The starting design was an antibody Fv directed against VP5.

Target sequence: MKIYTIYDRKGEIMAPPFPAVNNALAIRQFQFLCTRPGSVEQPNTLHDCPEDFALYYIGEFDDKTMKYTENYPATLLSSALDYVSVKE

Starting design: VH: EVQLVESGGGLVKPGGSLKLSCAASGFTISSYRMSWVRQTPEKRLEWVAMITKGKGNTYYPDSVKGRFTISRDNAKNTLYLQMSSLRSEDTAMYYCARHIYTQGFDYWGQGTLVTVSA VL: DIQMTQSPASQSASLGESVTITCLASQTILFNLAWYQQKPGKSPQLLIYAARQLADGVPSRFSGSGSGTKFSFKISSLQAEDFVSYYCQQYDSLYLTFGGGTKLEIK

Predicted structure:
């Protein structure tokens, strides 16, 4: 399974890695996370600050052998800017 | 097959306005990020505007923010740059470019020259 | 803003030689760097993206390397058509910036 992360440019921090079957499904999940409005109780910075976040492919984990193969350099896939309208 | 053709450049006085057009063919303009990039007489390349695919959010560097407006007409498959409060430092060749987020600018037009001079 | 410092500003070389051009970023851009070729009187043309990936149709004598803040662009076995201008560009930030350019001249 392929491994992805969301990079926060402003915090210079990568989110915990997450798996997906392929790039298309990872992008679909990222789009879903970016388009959900936050609330006071559960803010969504991906929606509120979309210019700061980008999706990367970082490697592959073989769940039969437990082998991790890095994808270096990491592959830039998508920006939150493409999915969220900026408020006035 | 992908083509970008800019037009609307010319000579304009400081403080004046000008609207550039970029006719696109071979692809649907709303399916891509589109940008305007200018090249000064000193041959420096400067990005000046971007519009995102789909909903069309717009972005500008501080040097032109408030003076330049990027827009598109999806029915005409055409990108625009409205320039106002023009200054001598805005003199450049203005390129329309297709913007691939993961690669940079994969197709460029041939440019239209804007000269801001008294 | 991320500043891109490109060097040298000009370079002389002979046919068949190799040249290397360098770009330095003022902060990490990971691998989000493109290289462009610009022939006189023409618009720029994308040669390399993601620091090392050749764009479609680009000859293998062109190559790129680097990550983080330091990047190199190399032309091996120079051809006559290669004596033109080259630019790097970062696309890590929303605020896209270019290097100052390198003019390659035939010796």
């Amino acid at each position: 399974m392929k491994i992805y992360t969301i990079y926060d440019r402003k915090g210079e921090i990568m989110a915990p890695p997450f798996p997906a079957v392929n790039n298309a499904l990872a992008i679909r999940q990222f789009q879903f996370l970016c388009t959900r409005p936050g609330s006071v109780e559960q803010p969504n910075t991906l929606h509120d600050c979309p210019e700061d976040f980008a999706l990367y492919y970082i490697g592959e984990f073989d769940d039969k052998t437990m082998k991790y193969t890095e994808n270096y350099p990491a592959t830039l896939l998508s920006s939150a800017l493409d999915y969220v309208s900026v408020k006035e | 097959e992908v083509q970008l053709v800019e037009s609307g450049g010319g000579l304009v006085k400081p403080g004046g306005s000008l609207k550039l057009s970029c006719a696109a063919s071979g692809f649907t303009i709303s399916s891509y990020r589109m940008s305007w990039v200018r090249q000064t007489p000193e041959k420096r390349l400067e990005w000046v505007a971007m519009i995102t695919k789909g909903k069309g959010n717009t972005y500008y560097p501080d040097s032109v923010k408030g003076r330049f407006t990027i827009s598109r007409d999806n029915a005409k498959n055409t990108l625009y740059l409205q320039m106002s409060s023009l200054r001598s430092e805005d003199t450049a060749m203005y390129y329309c470019a297709r913007h691939i987020y993961t690669q940079g600018f994969d197709y460029w037009g041939q440019g239209t020259l804007v000269t801001v001079s008294a | 803003d991320i500043q891109m410092t490109q060097s040298p500003a000009s370079q002389s070389a002979s046919l068949g030689e190799s040249v290397t051009i360098t770009c330095l970023a003022s902060q990490t851009i990971l691998f989000n760097l493109a290289w462009y070729q610009q022939k006189p009187g023409k618009s720029p043309q994308l040669l390399i993206y993601a620091a090392r990936q050749l764009a479609d149709g680009v000859p293998s004598r062109f190559s790129g390397s680097g990550s983080g803040t330091k990047f190199s662009f190399k032309i091996s076995s120079l051809q006559a058509e290669d004596f033109v201008s080259y630019y790097c560009q970062q696309y890590d930030s929303l605020y896209l910036t270019f290097g100052g350019g390198t003019k390659l001249e035939i010796k």

All structures and binding effects described here, however plausible, were computed rather than measured. Numbering is sequential along each chain, and binder residues are marked VH or VL.

The Fv lay across a target strand running through L76, contacted by VH Y101, VH T102 and VL Y91. On one side, VH R33 formed a salt bridge with target D82, in a helical stretch. On the other, CDR-L1 met target Y7, Y56 and P73, while VL D92 paired with target R9. Each design was compared with its parent, the best design up to that point.

## Design 1

VH R33H/K53G with VL S93W was predicted to bind worse than the parent. It could not be placed reliably on the target, so its contacts are unknown. Histidine, shorter and mostly neutral, would probably not sustain VH R33's salt bridge, and glycine removed another side chain resting against target D82.

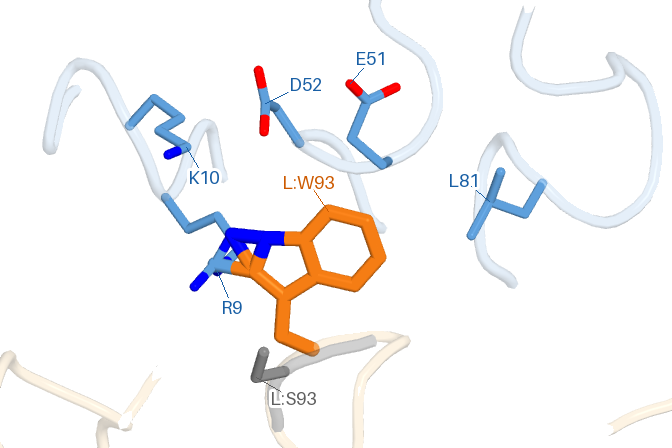
VL S93W near target R9, K10 and E51, with the old side chain gray, the new one orange and target residues blue. Throughout, dashed lines are the polar contacts of just the one model drawn; the text follows the consensus of the predictions, so the two can differ.

## Design 2

Combining VH K53P/Y101D with VL N32L gave a much weaker expected binder. Its pose was uncertain. Leucine could not reproduce VL N32's hydrogen bond to target Y56, aspartate replaced a ring lying along target L76, S78 and S79, and proline may have strained CDR-H2.

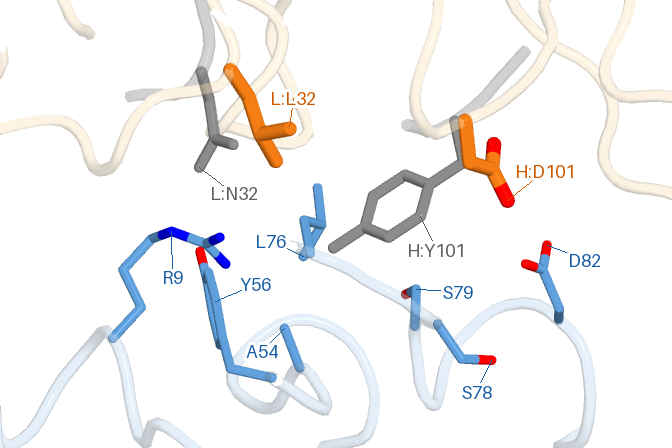
VH Y101D and VL N32L, overlaid on the parent's pose, with target Y56, L76, S78 and S79.

## Design 3

VH N57W with VL N32M was expected to be a weaker binder. No dependable pose emerged. Both asparagines had made hydrogen bonds, VH N57 to the backbone of target V84 and VL N32 to target Y56, and larger, greasier side chains plausibly suited neither site.

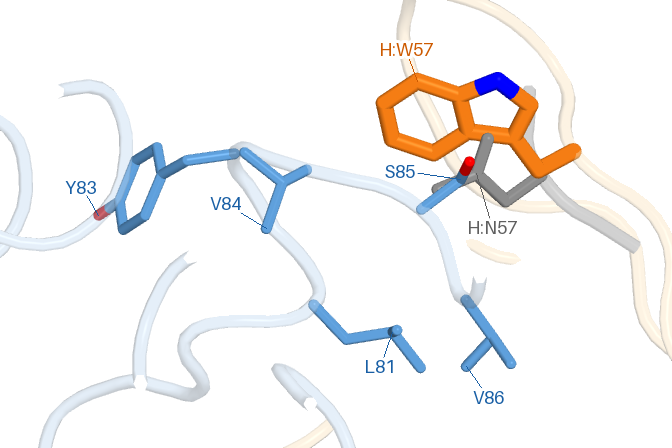
VH N57W beside target Y83, V84 and S85.

## Design 4

With VH Y59G and VL L30F, predicted binding was worse. The model left the placement unresolved. Glycine removed the ring covering target L81 and V86, while phenylalanine may have been too bulky against target Y7 and Y56.

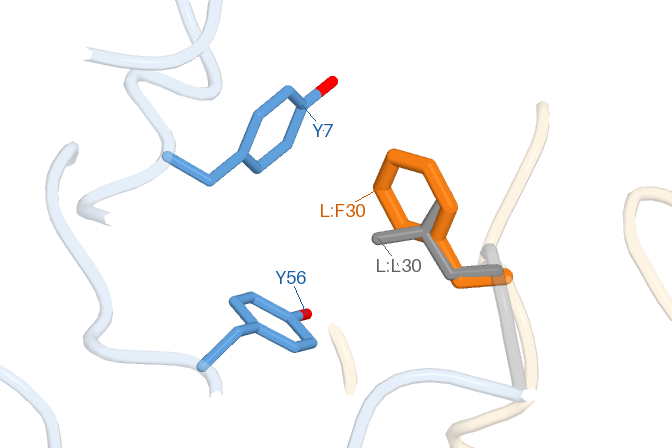
VL L30F beside target Y7 and Y56.

## Design 5

VL N32D/S93R was predicted to bind worse. Without a trustworthy pose, the reasons are tentative. Aspartate put a charge where a neutral amide had bonded to target Y56, and arginine brought positive charge near target R9, which the serine had only grazed.

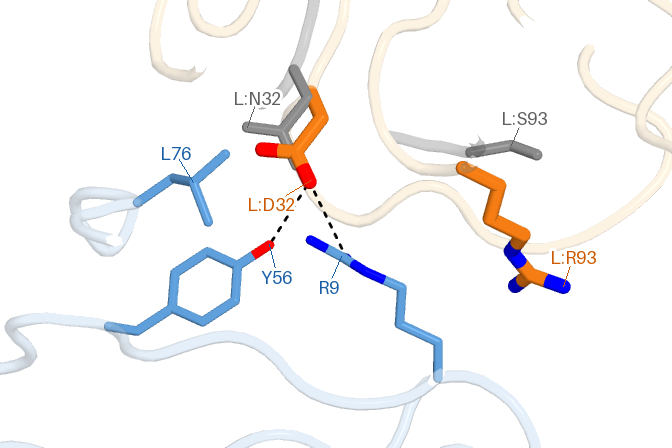
VL N32D/S93R with target R9, Y56 and L76.

## Design 6

Pairing VH Y101S with VL N32L produced a weaker expected binder. Its position was also uncertain. Serine gave up the tyrosine's broad contact with the target strand, but the lost hydrogen bond to target Y56 could equally have been responsible, since every design replacing VL N32 had fared poorly.

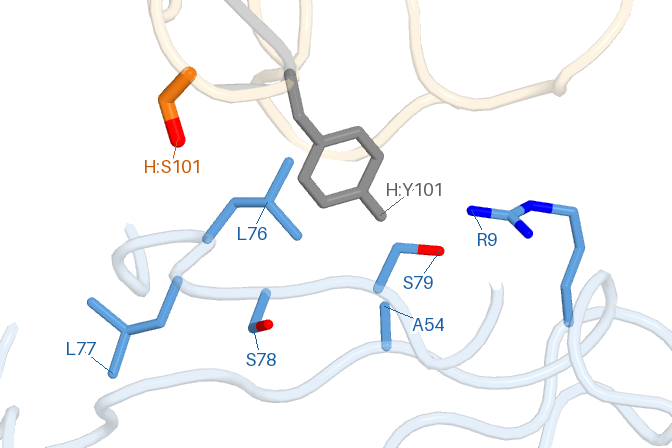
VH Y101S, overlaid on the parent's pose, near target L76, S78 and S79.

## Design 7

VH T52Q with VL D92W was predicted to bind far worse. No convincing complex was obtained. Tryptophan could not keep the salt bridge to target R9, and glutamine lengthened a CDR-H2 side chain already brushing target L81 and D82, possibly crowding them.

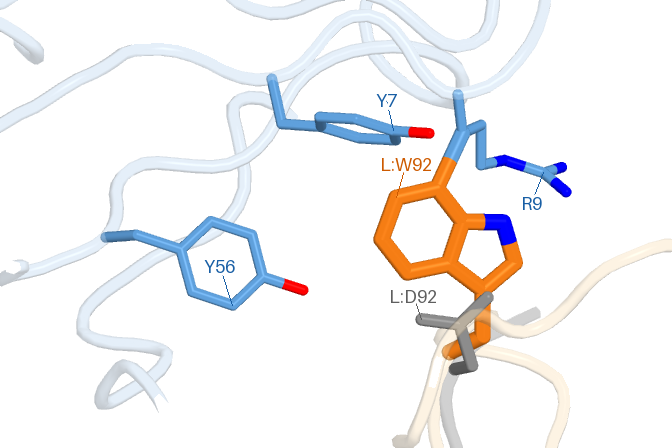
VL D92W near target Y7, R9 and Y56.

## Design 8

VH Y101N with VL D92S was expected to bind about as well as the parent, which was retained. The smaller side chains only skimmed target L76 and R9, respectively. New contacts from VL F31 to target Y56 and A74, and from VL A50 to target P73, may have compensated. Neither the tyrosine nor that salt bridge appeared indispensable.

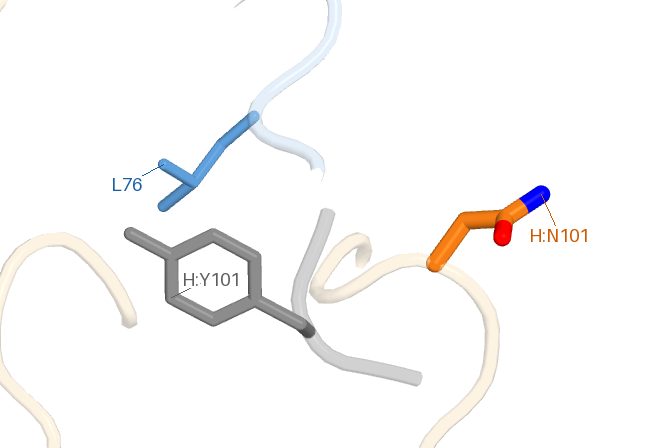
VH Y101N near target L76, with the parent overlaid on the new pose.

## Design 9

For VH N57M with VL F31I/Y91W, the prediction was weaker binding. The pose could not be established. Methionine lacked the amide that bonded to the target backbone, isoleucine removed a ring from target Y72 and P73, and tryptophan added bulk against target L76.

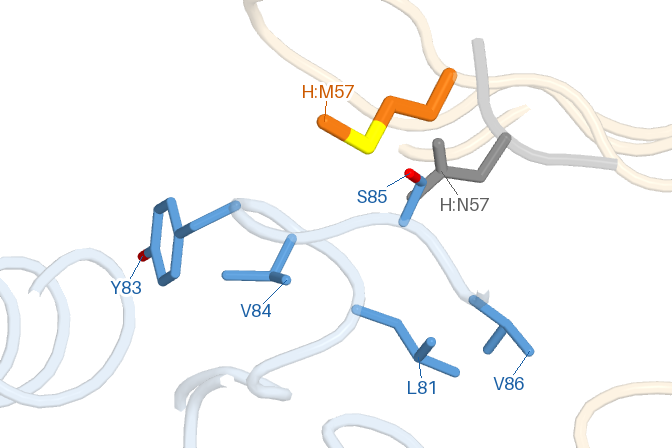
VH N57M beside target Y83, V84 and S85.

## Design 10

VH K55R with VL Q53K was expected to be a much stronger binder and became the parent. In CDR-L2, the glutamine had made no lasting contact, whereas lysine lay against target P73 and hydrogen-bonded to its backbone and to target N71. Its long chain and terminal amine seem well suited to this loop. VH R55 had no persistent contact, although its contribution was not tested separately.

The pose also shifted. VH T52 and N57 gained hydrogen bonds to the backbones of target D82 and L81, respectively, and contacts with target S85 and V86 were lost. VH Y101 left target L76 and now bonded to target N23, resting against I27 and L77.

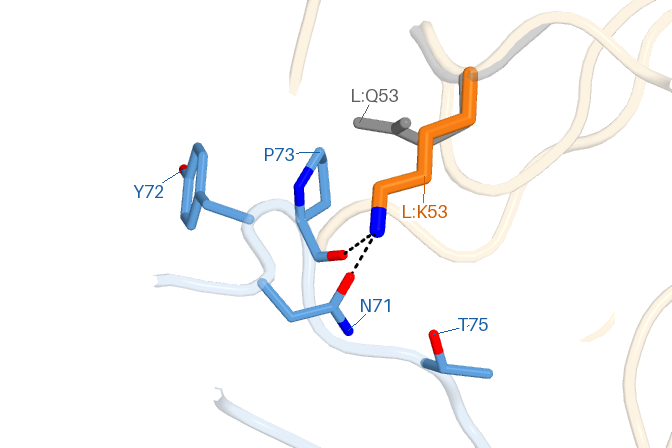
VL Q53K with target N71, Y72 and P73, the previous parent overlaid on the new pose.

## Design 11

VH R33M/Q103G with VL A50V was predicted to bind much worse. Its placement was unreliable. Methionine removed the charge paired with target D82, glycine removed a side chain touching target L76, and valine may have crowded target P73.

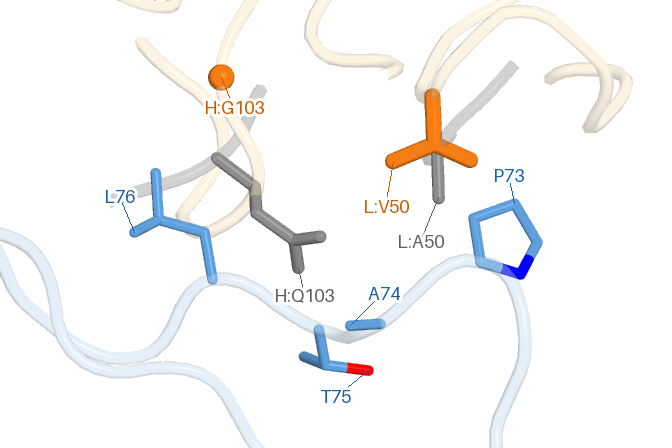
VL A50V and VH Q103G along target P73, A74, T75 and L76.

## Design 12

VH N57M/Y101F gave a far weaker expected binder. No pose was well supported. Both substitutions removed hydrogen-bonding groups: the amide that met the backbone of target L81, and the hydroxyl that probably engaged target N23. Either loss could have mattered.

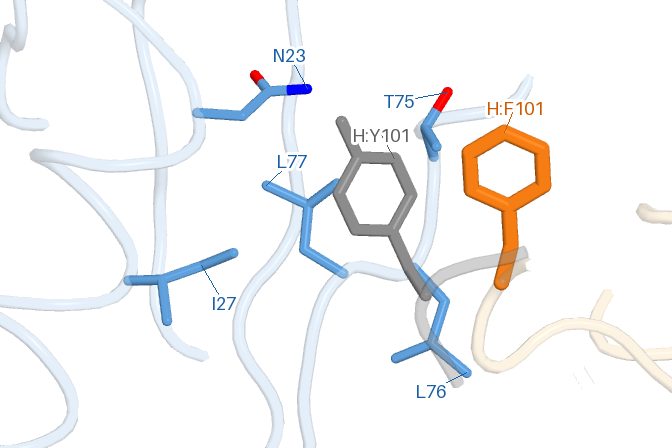
VH Y101F near target N23, I27 and L77.

## Design 13

VH Y59Q/T102D with VL R52Q was predicted to bind better and was carried forward. VH D102 kept the threonine's contacts with target L76 and S78, added L77, and hydrogen-bonded to the backbones of target L76 and S79, the former through its own backbone. VH Y101 and Q103 gained contacts with target N23 and T75, respectively.

This closer fit to the strand may have outweighed several costs. VH D102 sat near the like-charged target D82, VH Q59 lost hold of target L81, and VL Q52 kept target P73 but released Y72.

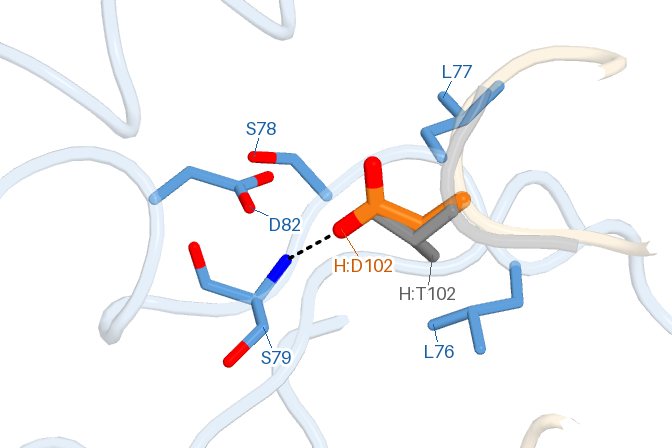
VH T102D beside target L76, L77, S78, S79 and D82.

## Design 14

With VH R33S and VL L30A, the Fv was expected to be a much weaker binder. Alanine still touched target Y7, but serine lost the salt bridge to target D82, the likelier cause. The pose moved, and VH T52 and N57 lost their contacts with target D82 too, while VH Y101 lost its bond to target N23. New contacts from VH R55 to target Y83 and V84 apparently did not compensate.

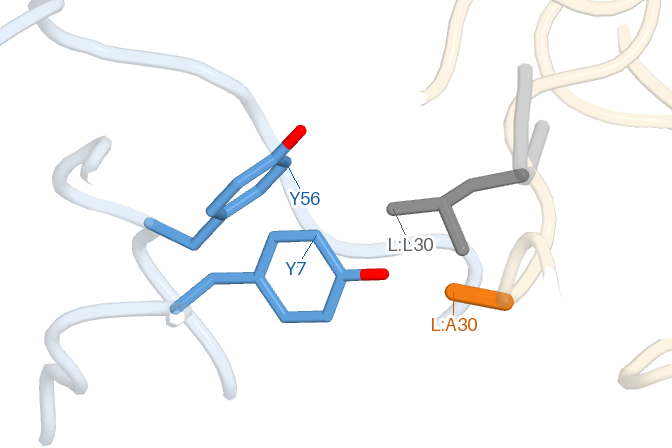
VL L30A beside target Y7 and Y56.

## Design 15

VH R33K/T52S was predicted to bind better and became the parent. Lysine preserved the salt bridge to target D82, serine added a hydrogen bond to the same residue, and VH N57 settled against it. Slimmer side chains may have let these polar groups gather more closely around the aspartate.

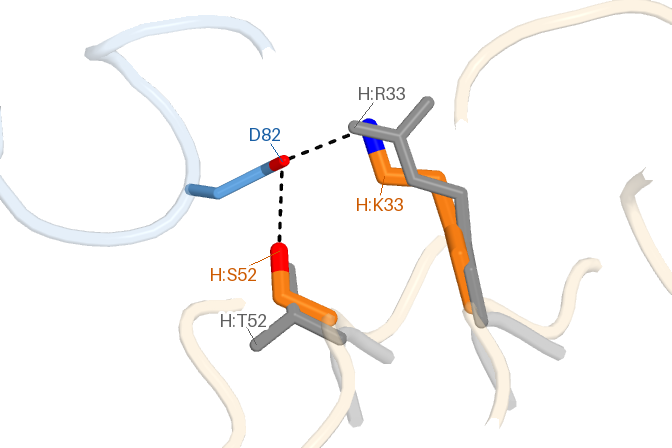
VH R33K/T52S around target D82.

## Design 16

VH I100L with VL D92W/S93G left predicted binding essentially unchanged, and the parent stayed. Tryptophan traded the salt bridge for contact with target Y7 and R9, keeping a backbone hydrogen bond to R9. VH L100 remained peripheral and VL G93 made no lasting contact. VH D102 gained a bond to target S79, while VH S52 lost its bond to target D82. This tolerance of tryptophan casts suspicion on VH T52Q in design 7, although the parents differed.

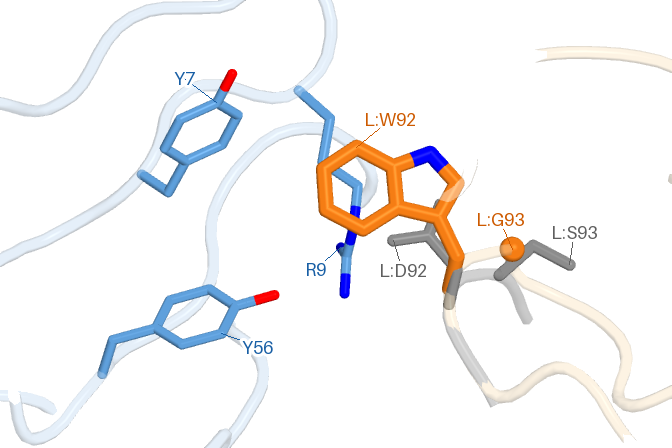
VL D92W/S93G near target Y7, R9 and Y56.

## Design 17

VH Y101W with VL S93N was expected to bind comparably and was not adopted. Tryptophan covered target N23, I27 and L77 without the tyrosine's hydrogen bond, and asparagine stayed at the fringe of target R9. The bond to N23 thus seemed dispensable, pointing toward VH N57M as the liability in design 12.

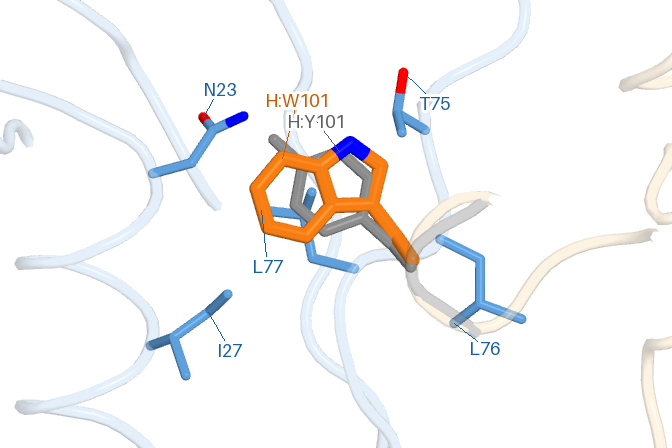
VH Y101W against target N23, I27 and L77.

## Design 18

VL F31G/D92L was predicted to bind far worse. Glycine abandoned the ring's contacts with target Y56, P73 and A74. Leucine still touched target R9 but lost the salt bridge, and VH S52 lost its bond to target D82. Because designs 8 and 16 had tolerated losing that salt bridge, the missing phenylalanine was the more likely cause.

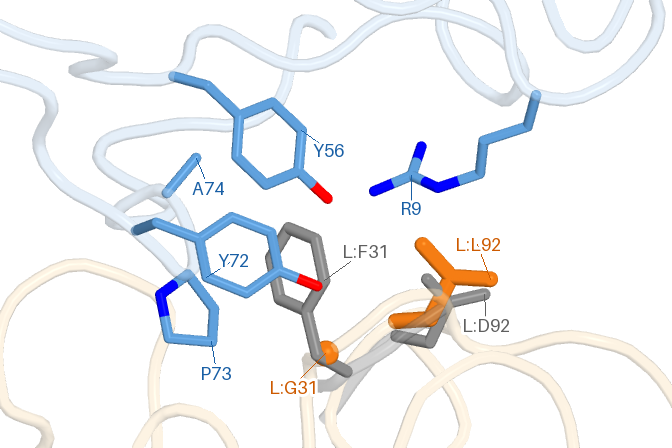
VL F31G/D92L with target R9, Y56, P73 and A74.

## The resulting Fv

Design 15 was the best overall, carrying VH R33K/T52S/K55R/Y59Q/T102D and VL R52Q/Q53K. Its interface was modelled with confidence, and it was expected to be a much stronger binder than the starting design.

Final sequence: VH: EVQLVESGGGLVKPGGSLKLSCAASGFTISSYKMSWVRQTPEKRLEWVAMISKGRGNTQYPDSVKGRFTISRDNAKNTLYLQMSSLRSEDTAMYYCARHIYDQGFDYWGQGTLVTVSA VL: DIQMTQSPASQSASLGESVTITCLASQTILFNLAWYQQKPGKSPQLLIYAAQKLADGVPSRFSGSGSGTKFSFKISSLQAEDFVSYYCQQYDSLYLTFGGGTKLEIK

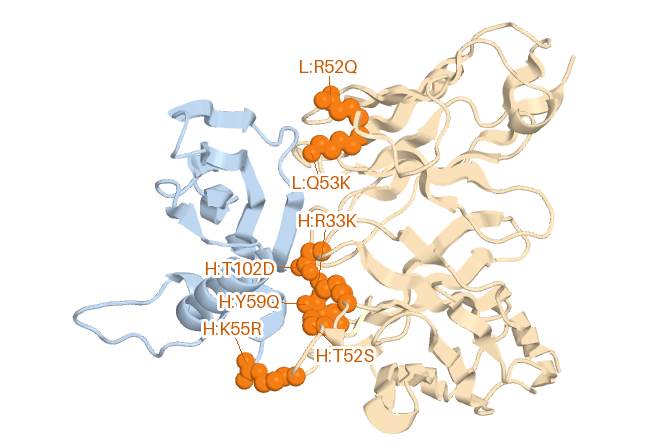
The whole final complex, with the target pale blue, the binder pale orange and side chains that differ from the start as orange spheres.

## What VP5 wants from a binder

The predictions favored surrounding target D82 with a positive charge at VH 33, a small hydroxyl at VH 52 and asparagine at VH 57. Along the target's L76 strand, they favored CDR-H3 hydrogen bonds to the backbone, from VH D102 and Q103, with tyrosine or tryptophan at VH 101 covering target I27 and L77. Around target Y56, N71 and P73, they favored an aromatic ring at VL 31, a neutral amide at VL 32 and lysine at VL 53. VL 92 and 93, near target R9, were more permissive.

The predictions argued against removing the charge at VH 33, placing large hydrophobic residues at VH 57, replacing VL N32 or shrinking VL F31. Because substitutions were always tested in groups, these preferences remain inferences.